# Fitting a minibinder to an actinomycete FBP domain

How does a small helical protein grip a surface that mixes oily side chains, backbone polar groups and flexible charges? Nonpolar groups need a matching shape, while polar groups that give up water need a well-placed partner in exchange. Our target, an FBP domain-containing protein from Actinomycetes, poses both problems at a site built from strands, loops and a helix. Nothing here has been assayed: every structure and every effect on binding is a model's prediction.

Target sequence: MRPLTSEEIRKSFVNCTKSEVRSMVLPNEFDRTKWDELDFLGWRDGKAPNRGYVVLERDDTVLGIGLAANVSSRSRLKKNMCAFCVTTQDLASISLFAARRAGTPGRQGNTVGTYACADLRCCGYVAGTASPSVPQPHETLTTEERAVRMMTNLGRFVDKVLGTA

Starting binder, 82 residues: QSPVPDFDPNDFNPMLNRLYAIVDAGGGDGAIDAVIEEFYDRNRPSAEHLEFLARVLPVALDPSEARILRRFQALVERVRRQ

Modelled complex:
């Protein structure tokens, strides 16, 4: 993706309050972000441990989604699948996130849930620049095909948040 | 041609948790199959994508949960014959 400024990122969020955007902590070493290795930018807030963010380009605009991690889990699984990159990870490496829906539904308390890599560093697992927490089952897709699948899955989630699904 | 997923991973994880609840309650294969069929009807994955998911199960499941794997593989076999 193209390099984004802090201002572009903060202005991009469709489901966050002005206070949430103002208090948002960008990724560590943000000025050293390897934008050419990213299909989307995902990170956890360094000061608000239950907060996460995803930022992507869509239709020549910048789109940001704020996420809240659900720390209470009753899952019997020892491993889960990320809904974006389809990486299988141990339980500690997958979180159940909730995103408020954009607009009036979100103000009424409506949310969209997703399982995703707890660190939101899905692009690294697809590219092989980060190691997943467990061995992966055999996959026949190329790295490029896996990136397209990830962005299709993320796009479906974004559509649910926007109410355009 | 770009690969488009024909299943939602957000349907898969809840399916597995429901299957564990059935096994823990002493449920039979019929109850297991009903949950797997609900996932199939909702997602209509291709045989290729079902085979991928069947490779995920041994990684995701406790080895003692062989019943869930066998019932899922029965679905894969049925779809492959279509």
């Amino acid at each position: 993706m193209r390099p984004l400024t802090s201002e572009e990122i903060r202005k991009s969020f469709v489901n966050c309050t002005k206070s949430e955007v103002r208090s948002m902590v960008l990724p560590n070493e943000f000025d050293r972000t390897k934008w050419d290795e990213l299909d989307f930018l995902g990170w956890r807030d360094g000061k608000a441990p239950n907060r996460g963010y995803v930022v992507l380009e869509r239709d020549d605009t910048v789109l940001g989604i704020g996420l809240a991690a659900n720390v209470s889990s009753r899952s019997r699984l020892k491993k889960n699948m990320c809904a974006f990159c389809v990486t299988t990870q141990d339980l500690a490496s997958i979180s159940l996130f909730a995103a408020r829906r954009a607009g009036t539904p979100g103000r009424q308390g409506n949310t969209v849930g997703t399982y995703a890599c707890a660190d939101l560093r899905c692009c690294g697992y697809v590219a092989g620049t980060a190691s997943p927490s467990v061995p992966q089952p055999h996959e026949t897709l190329t790295t490029e095909e896996r990136a397209v699948r990830m962005m299709t899955n993320l796009g479906r989630f974004v559509d649910k948040v926007l109410g355009t699904a | 041609q770009s690969p488009v997923p024909d299943f939602d991973p957000n349907d898969f994880n809840p399916m597995l948790n429901r299957l564990y609840a059935i096994v823990d309650a002493g449920g039979g294969d019929g109850a297991i199959d009903a949950v797997i069929e609900e996932f199939y009807d909702r997602n209509r994955p291709s045989a290729e994508h079902l085979e991928f998911l069947a490779r995920v199960l041994p990684v995701a499941l406790d080895p003692s949960e062989a019943r869930i794997l066998r019932r899922f593989q029965a679905l894969v076999e049925r779809v492959r014959r279509q």

At the outset, the binder's opening loop lies against the target helix, its helix 1 runs across the strands carrying target Met81 and Tyr115, and its helix 3 reaches the loop around target Pro137. Each mutant is made from the best design so far and compared with it.

## 1. Asn13Glu

The Asn13Glu mutant shows far poorer predicted binding and is dropped. Binder Asn13, in helix 1, rests against target Asn80 and Tyr115 and hydrogen-bonds to the backbone of Met81. Glutamate is longer, charged and unable to donate a side-chain hydrogen bond, so it plausibly fits this spot badly. The mutant cannot be placed reliably on the target, which leaves its contacts unknown.

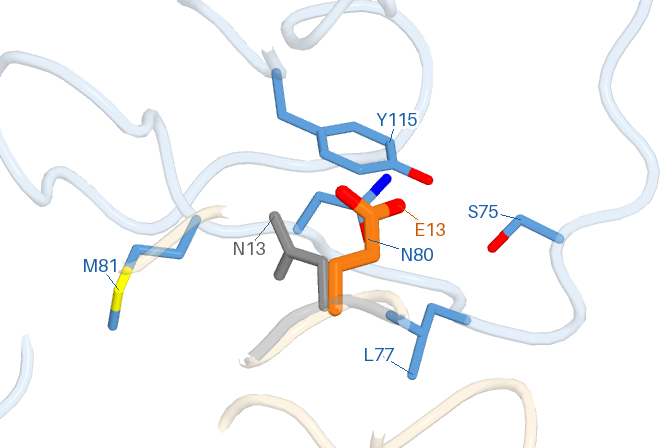
Asn13Glu is overlaid on the earlier pose, old side chain gray and new orange, with target residues including Asn80, Met81 and Tyr115 in blue. Only one of the repeated predictions is pictured each time, with dashes for its possible hydrogen bonds; only those that persist from model to model count as bonds in the text.

## 2. Tyr20Asp

In the model, Tyr20Asp looks like a better binder than the starting design, and the swap is kept. Farther along helix 1, the tyrosine leans on target Arg76 and Leu77. Aspartate exchanges that packing for a salt bridge with Arg76, and pairing opposite charges probably accounts for the gain in this setting.

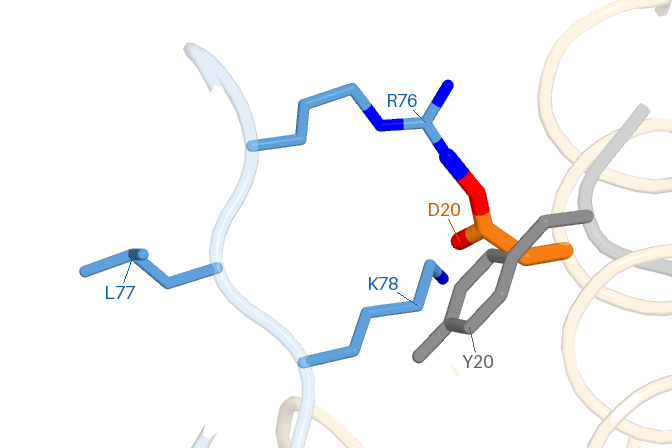
Tyr20Asp is shown beside target Arg76, Leu77 and Lys78.

## 3. Pro14Glu

Given Pro14Glu, predicted binding rises, and the swap is carried forward. In the best design so far, Pro14 has no lasting contact with the target. Glutamate hydrogen-bonds to target Tyr115, whose hydroxyl suits a carboxylate, and binder Asn17 gains a bond to the same tyrosine. These bonds may explain the improvement, though removing a proline could also steady helix 1.

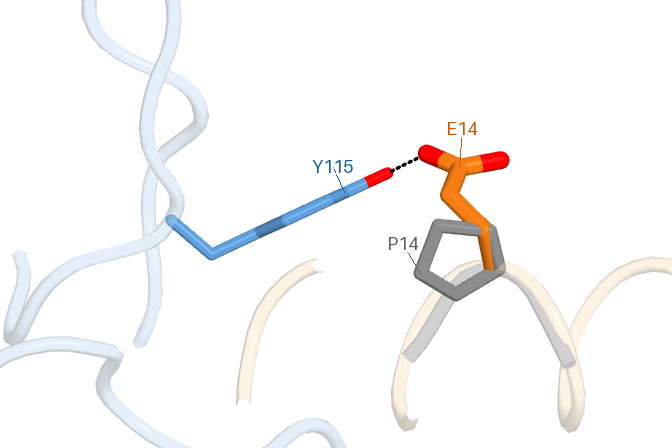
Pro14Glu is shown with target Tyr115.

## 4. Phe7Leu

On this prediction, Phe7Leu would make binding much weaker, so phenylalanine stays. Its ring reaches from the binder's opening loop to target Met81, whereas leucine only grazes target Asn153 and Arg156. Binder Pro3 and Asn13 also lose some packing, although binder Asp6 gains a salt bridge with target Arg156. Both side chains are hydrophobic, so the ring's size and shape probably matter.

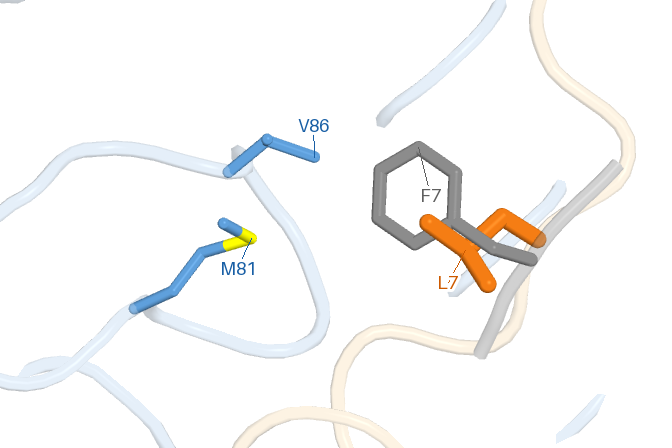
Phe7Leu appears with target Met81 and Val86.

## 5. Asn13Leu + Asn17Gln + Arg55Glu

When you put Asn13Leu + Asn17Gln + Arg55Glu into the binder, predicted affinity falls sharply, and none of the swaps is kept. Leu13 still touches target Met81 and Tyr115, but a hydrocarbon cannot replace asparagine's bond to the Met81 backbone. Gln17 preserves the bond to target Tyr115, and Glu55, in helix 3, still bonds to the backbone of target His138. Elsewhere, binder Glu14 loses its hydrogen bond. Position 13 is a reasonable suspect, but this mutant does not isolate it.

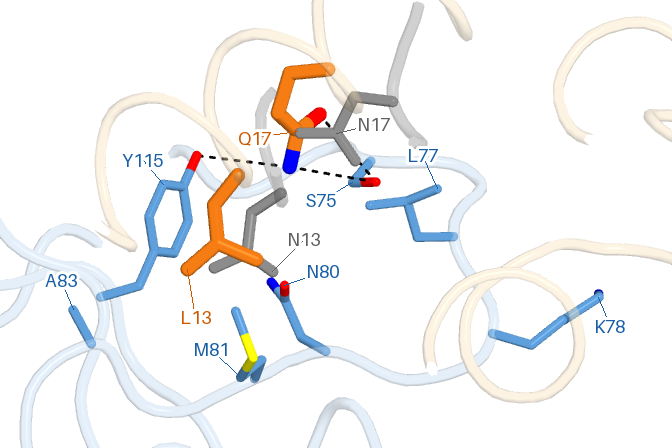
Asn13Leu and Asn17Gln are drawn near target Asn80, Met81 and Tyr115.

## 6. Asn17Asp + Val56Ile

The Asn17Asp + Val56Ile mutant shows much poorer computed binding and is set aside. Binder position 17 switches its hydrogen bond from target Tyr115 to Ser75, and binder Glu14 lets go of that tyrosine too. In helix 3, isoleucine meets target Met81 and Pro137 as valine does, but binder Phe7 loses contact with the methionine. A looser hold on the strands may be the cost, and either swap could contribute.

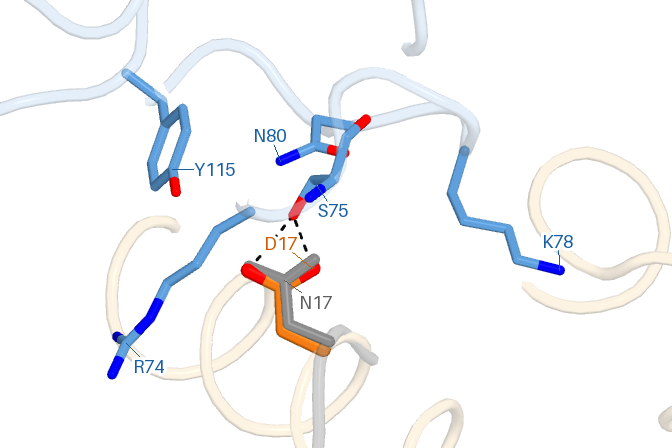
Asn17Asp is shown with target Ser75, Asn80 and Tyr115.

## 7. Val56Asn + Ala60Tyr

As modelled, Val56Asn + Ala60Tyr looks like a worse binder than the best design so far, and both helix 3 swaps are discarded. Ala60 hardly reaches the target, while tyrosine lies against target Lys79, Asn80 and Thr88 and hydrogen-bonds to the threonine. Polar Asn56, however, keeps valine's contact with target Pro137 and loses Met81. Bonds to target Tyr115 and the His138 backbone also disappear, and these losses seem to outweigh the added ring.

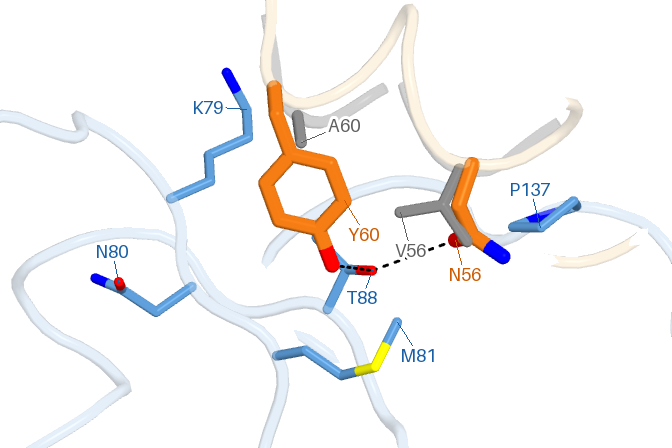
Val56Asn and Ala60Tyr appear among target Lys79, Asn80, Met81, Thr88 and Pro137.

## 8. Asn10Ile + Asp24Trp

With Asn10Ile + Asp24Trp, modelled binding drops steeply, and neither swap survives. Early in helix 1, Asn10 hydrogen-bonds to target Thr114 and the Tyr115 backbone. Isoleucine has no polar group for this job and merely brushes the surface. At the helix's far end, Trp24 meets target Arg76, where aspartate has no stable contact. The lost bonds are the likelier cause, though tryptophan's share is unknown.

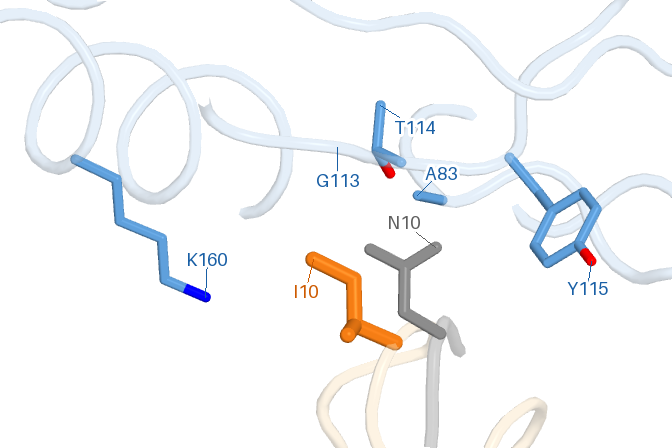
Asn10Ile is drawn near target Ala83, Thr114, Tyr115 and Lys160.

## 9. Pro9Phe

Pro9Phe is predicted to make binding weaker and is not retained. Proline, at the start of helix 1, sits against target Met81 and Ala83. Phenylalanine keeps those partners and adds target Val86 and Asn153, but binder Phe7 loses its contact with the methionine. The larger side chain may gain its surface at a neighbour's expense.

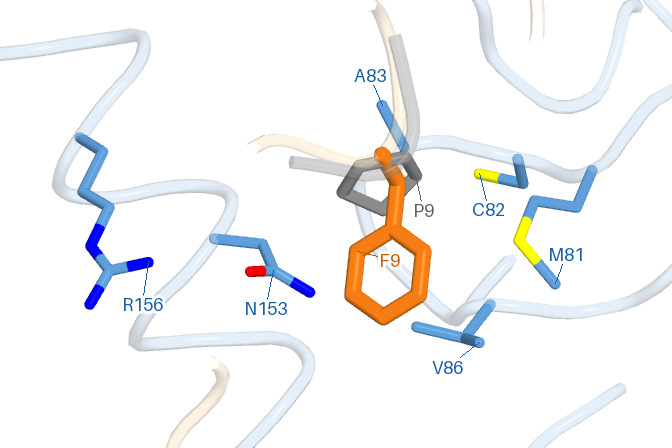
Pro9Phe is shown with target Met81, Ala83, Val86 and Asn153.

## 10. Pro9Met

Put Pro9Met into the binder and expected affinity falls a long way, so proline remains. Methionine also touches target Met81 and Ala83 and extends to Val86, while binder Phe7 and Asn13 both stop packing against target Met81. Since a flexible chain and an aromatic ring both lose to proline, its compact shape or constrained backbone probably helps position the surrounding residues.

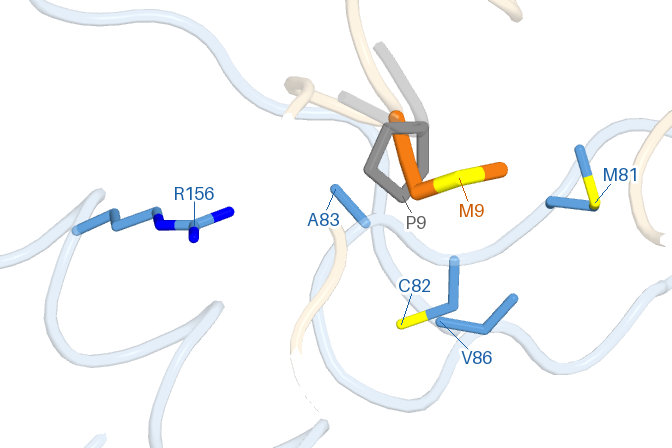
Pro9Met is shown with target Met81, Ala83 and Val86.

## 11. Ala31Glu + Arg67Ala

The Ala31Glu + Arg67Ala mutant shows better predicted binding, and both swaps are kept. Neither position 31, in helix 2, nor position 67, in helix 4, is in regular touch with the target before or after, so contacts do not explain the result. Both swaps make the binder more negative, which might suit a site rich in lysine and arginine.

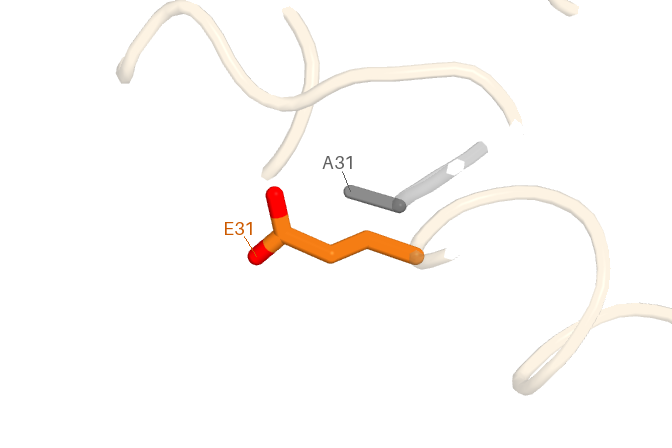
Ala31Glu is shown with no target residue close enough to draw.

## 12. Asn13Thr

By prediction, Asn13Thr looks like a far worse binder than the best design so far, and it is dropped. Threonine retains contact with target Tyr115 but loses Asn80 and Met81, including the backbone hydrogen bond. Polarity alone appears insufficient: threonine branches close to the main chain and probably cannot put its hydroxyl where asparagine puts its amide.

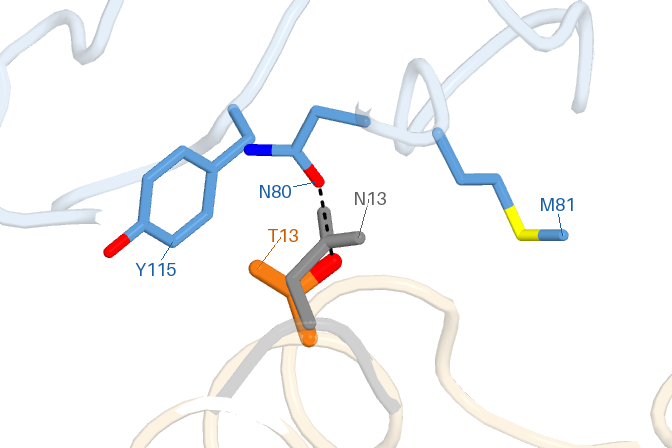
Asn13Thr appears beside target Asn80, Met81 and Tyr115.

## 13. Leu16Trp + Glu48Arg

Given Leu16Trp + Glu48Arg, computed binding drops greatly, and the pair is discarded. Neither original residue has a persistent target contact in the best design so far. Trp16, in helix 1, now rests on target Leu77, and Arg48, in helix 3, hydrogen-bonds to the side chain and backbone of target Thr140. Only the packing of binder Val59 against target Val134 is lost, so the contacts leave this large decline unexplained.

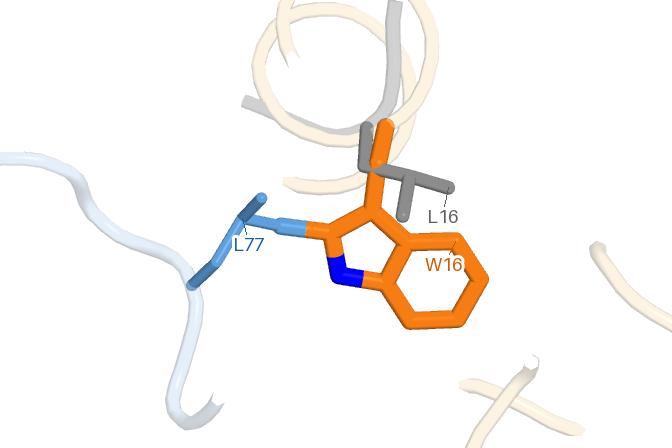
Leu16Trp is drawn with target Leu77.

## 14. Asn13Tyr + Asp20Val

On this prediction, Asn13Tyr + Asp20Val would make binding far weaker, and neither swap goes forward. Tyr13 keeps a bond to the target Met81 backbone but touches Lys79 in place of Asn80. Binder Asp20 has no steady partner by this stage, and valine only skims target Arg76 and Leu77. The whole binder shifts, and its Asp8 loses a salt bridge with target Lys160. Tyrosine's bulk may force the move, although the two swaps cannot be separated.

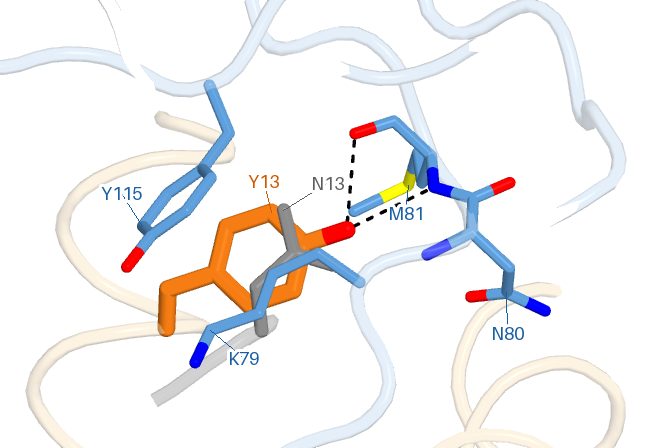
Asn13Tyr is shown among target Lys79, Asn80, Met81 and Tyr115.

## 15. Asn10His

When you introduce Asn10His, modelled affinity falls markedly, so asparagine stays. Histidine still hydrogen-bonds to target Thr114, but loses the packing there and the bond to the Tyr115 backbone. Isoleucine at this position also lacks that backbone bond, which suggests that a small amide is especially suited to bridging these adjacent target residues.

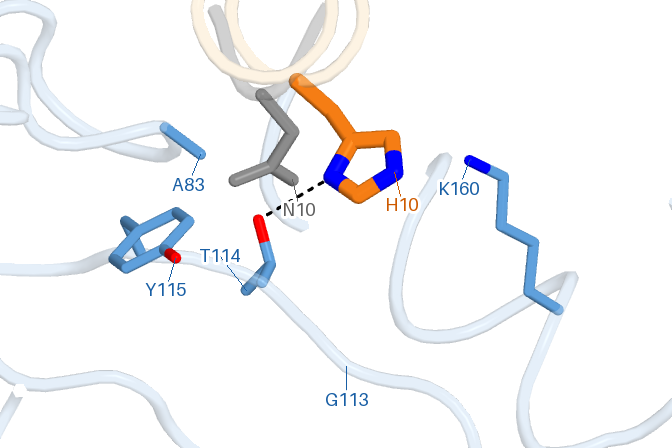
Asn10His appears near target Gly113, Thr114 and Tyr115.

## 16. Asn13Gly

The Asn13Gly mutant shows far poorer modelled binding and is set aside. Without a side chain, position 13 scarcely meets target Asn80 and gives up both Met81 and Tyr115. Glycine may also loosen helix 1. With smaller, larger, charged and nonpolar replacements all faring badly, asparagine seems to supply a particular combination of size and hydrogen-bond geometry.

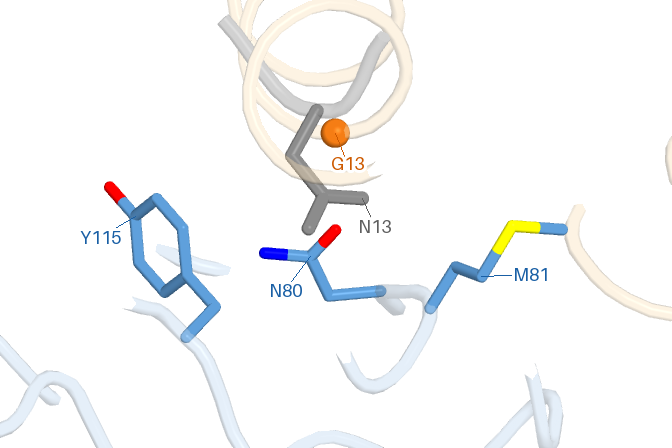
Asn13Gly is drawn with target Asn80, Met81 and Tyr115.

## 17. Asp20Tyr + Pro58Glu + Gln73Arg

In the model, Asp20Tyr + Pro58Glu + Gln73Arg looks like a better binder than the best design so far, and all three swaps are kept. The now unpartnered Asp20 reverts to tyrosine, which this time lies against target Lys78 and hydrogen-bonds to the Lys79 backbone. Binder Asn17 gains a bond to target Asn80, and binder Asp24 a salt bridge with target Lys78.

Positions 58, in helix 3, and 73, in helix 4, have no lasting target contact before or after, but could affect the binder's own structure. Tyrosine therefore cannot take sole credit, though its new contacts suggest that a residue's value depends on the design around it.

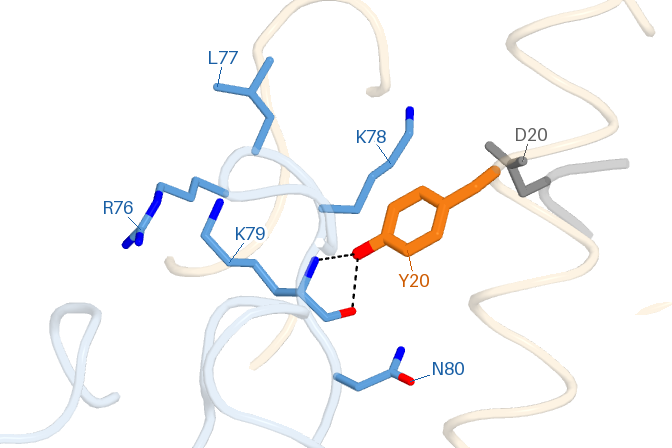
Asp20Tyr is shown beside the target stretch from Arg76 to Asn80.

## 18. Pro3Gln + Leu16Phe + Val56Leu

With Pro3Gln + Leu16Phe + Val56Leu, predicted binding drops sharply, and the mutant is discarded. In the opening loop, Gln3 loses proline's contact with target Glu145. Phe16 reaches target Leu77, where leucine only grazes Lys79 and Asn80, and Leu56 preserves packing against target Met81. The backbone of binder Pro5 also loses its bond to target Arg156. A loosened loop is one possible cause, but no swap is tested alone.

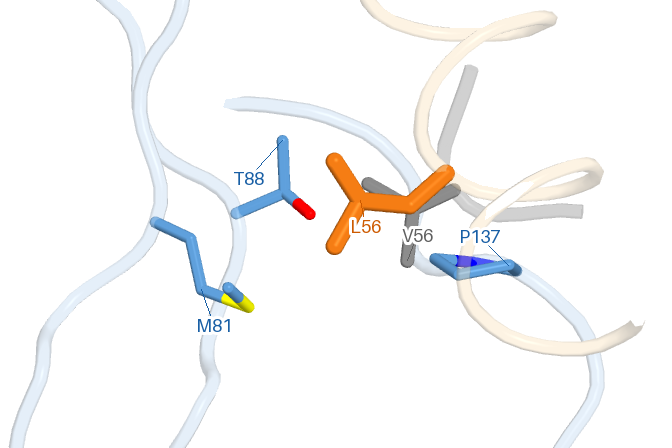
Val56Leu is drawn with target Met81, Thr88 and Pro137.

## The resulting design

The overall best is mutant 17, predicted to bind far better than the start. It carries Pro14Glu + Ala31Glu + Pro58Glu + Arg67Ala + Gln73Arg, with position 20 back at its original tyrosine.

Final sequence: QSPVPDFDPNDFNEMLNRLYAIVDAGGGDGEIDAVIEEFYDRNRPSAEHLEFLARVLEVALDPSEAAILRRFRALVERVRRQ

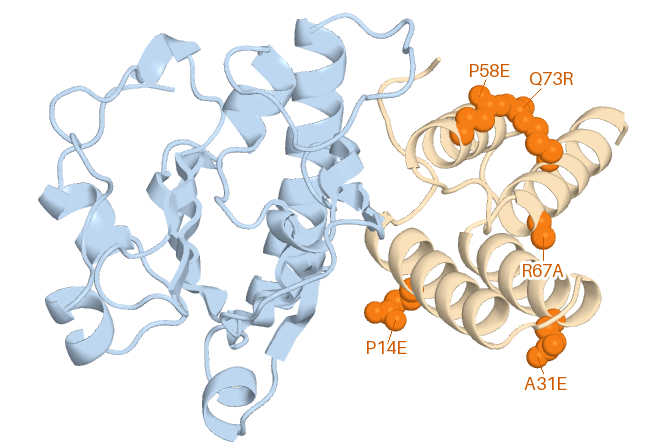
The final complex has the target in pale blue and the binder in pale orange, with side chains that differ from the start as orange spheres.

## What this target wants from a binder

The predictions favor small amides that reach the target's backbone: binder Asn10 at target Thr114 and Tyr115, and binder Asn13 at target Met81. Around that methionine's side chain they favor nonpolar packing, supplied by binder Pro9, Phe12 and Val56. The evidence is firmest for Pro9, since Val56 changes only alongside other swaps and Phe12 is untested. In the opening loop, Phe7 is preferred to leucine.

Beyond this centre, the predictions favor glutamate at binder position 14 as a hydrogen-bond acceptor for target Tyr115. Binder position 20 depends on context, with aspartate meeting target Arg76 in one design and tyrosine meeting Lys78 and Lys79 in another. Swaps away from the interface can also help, for reasons the contacts do not reveal.

The predictions argue against replacing Asn10 or Asn13, enlarging position 9, or adding bulk merely to touch more surface. On this target, a new contact should always be weighed against the hydrogen bonds and packing that disappear around it.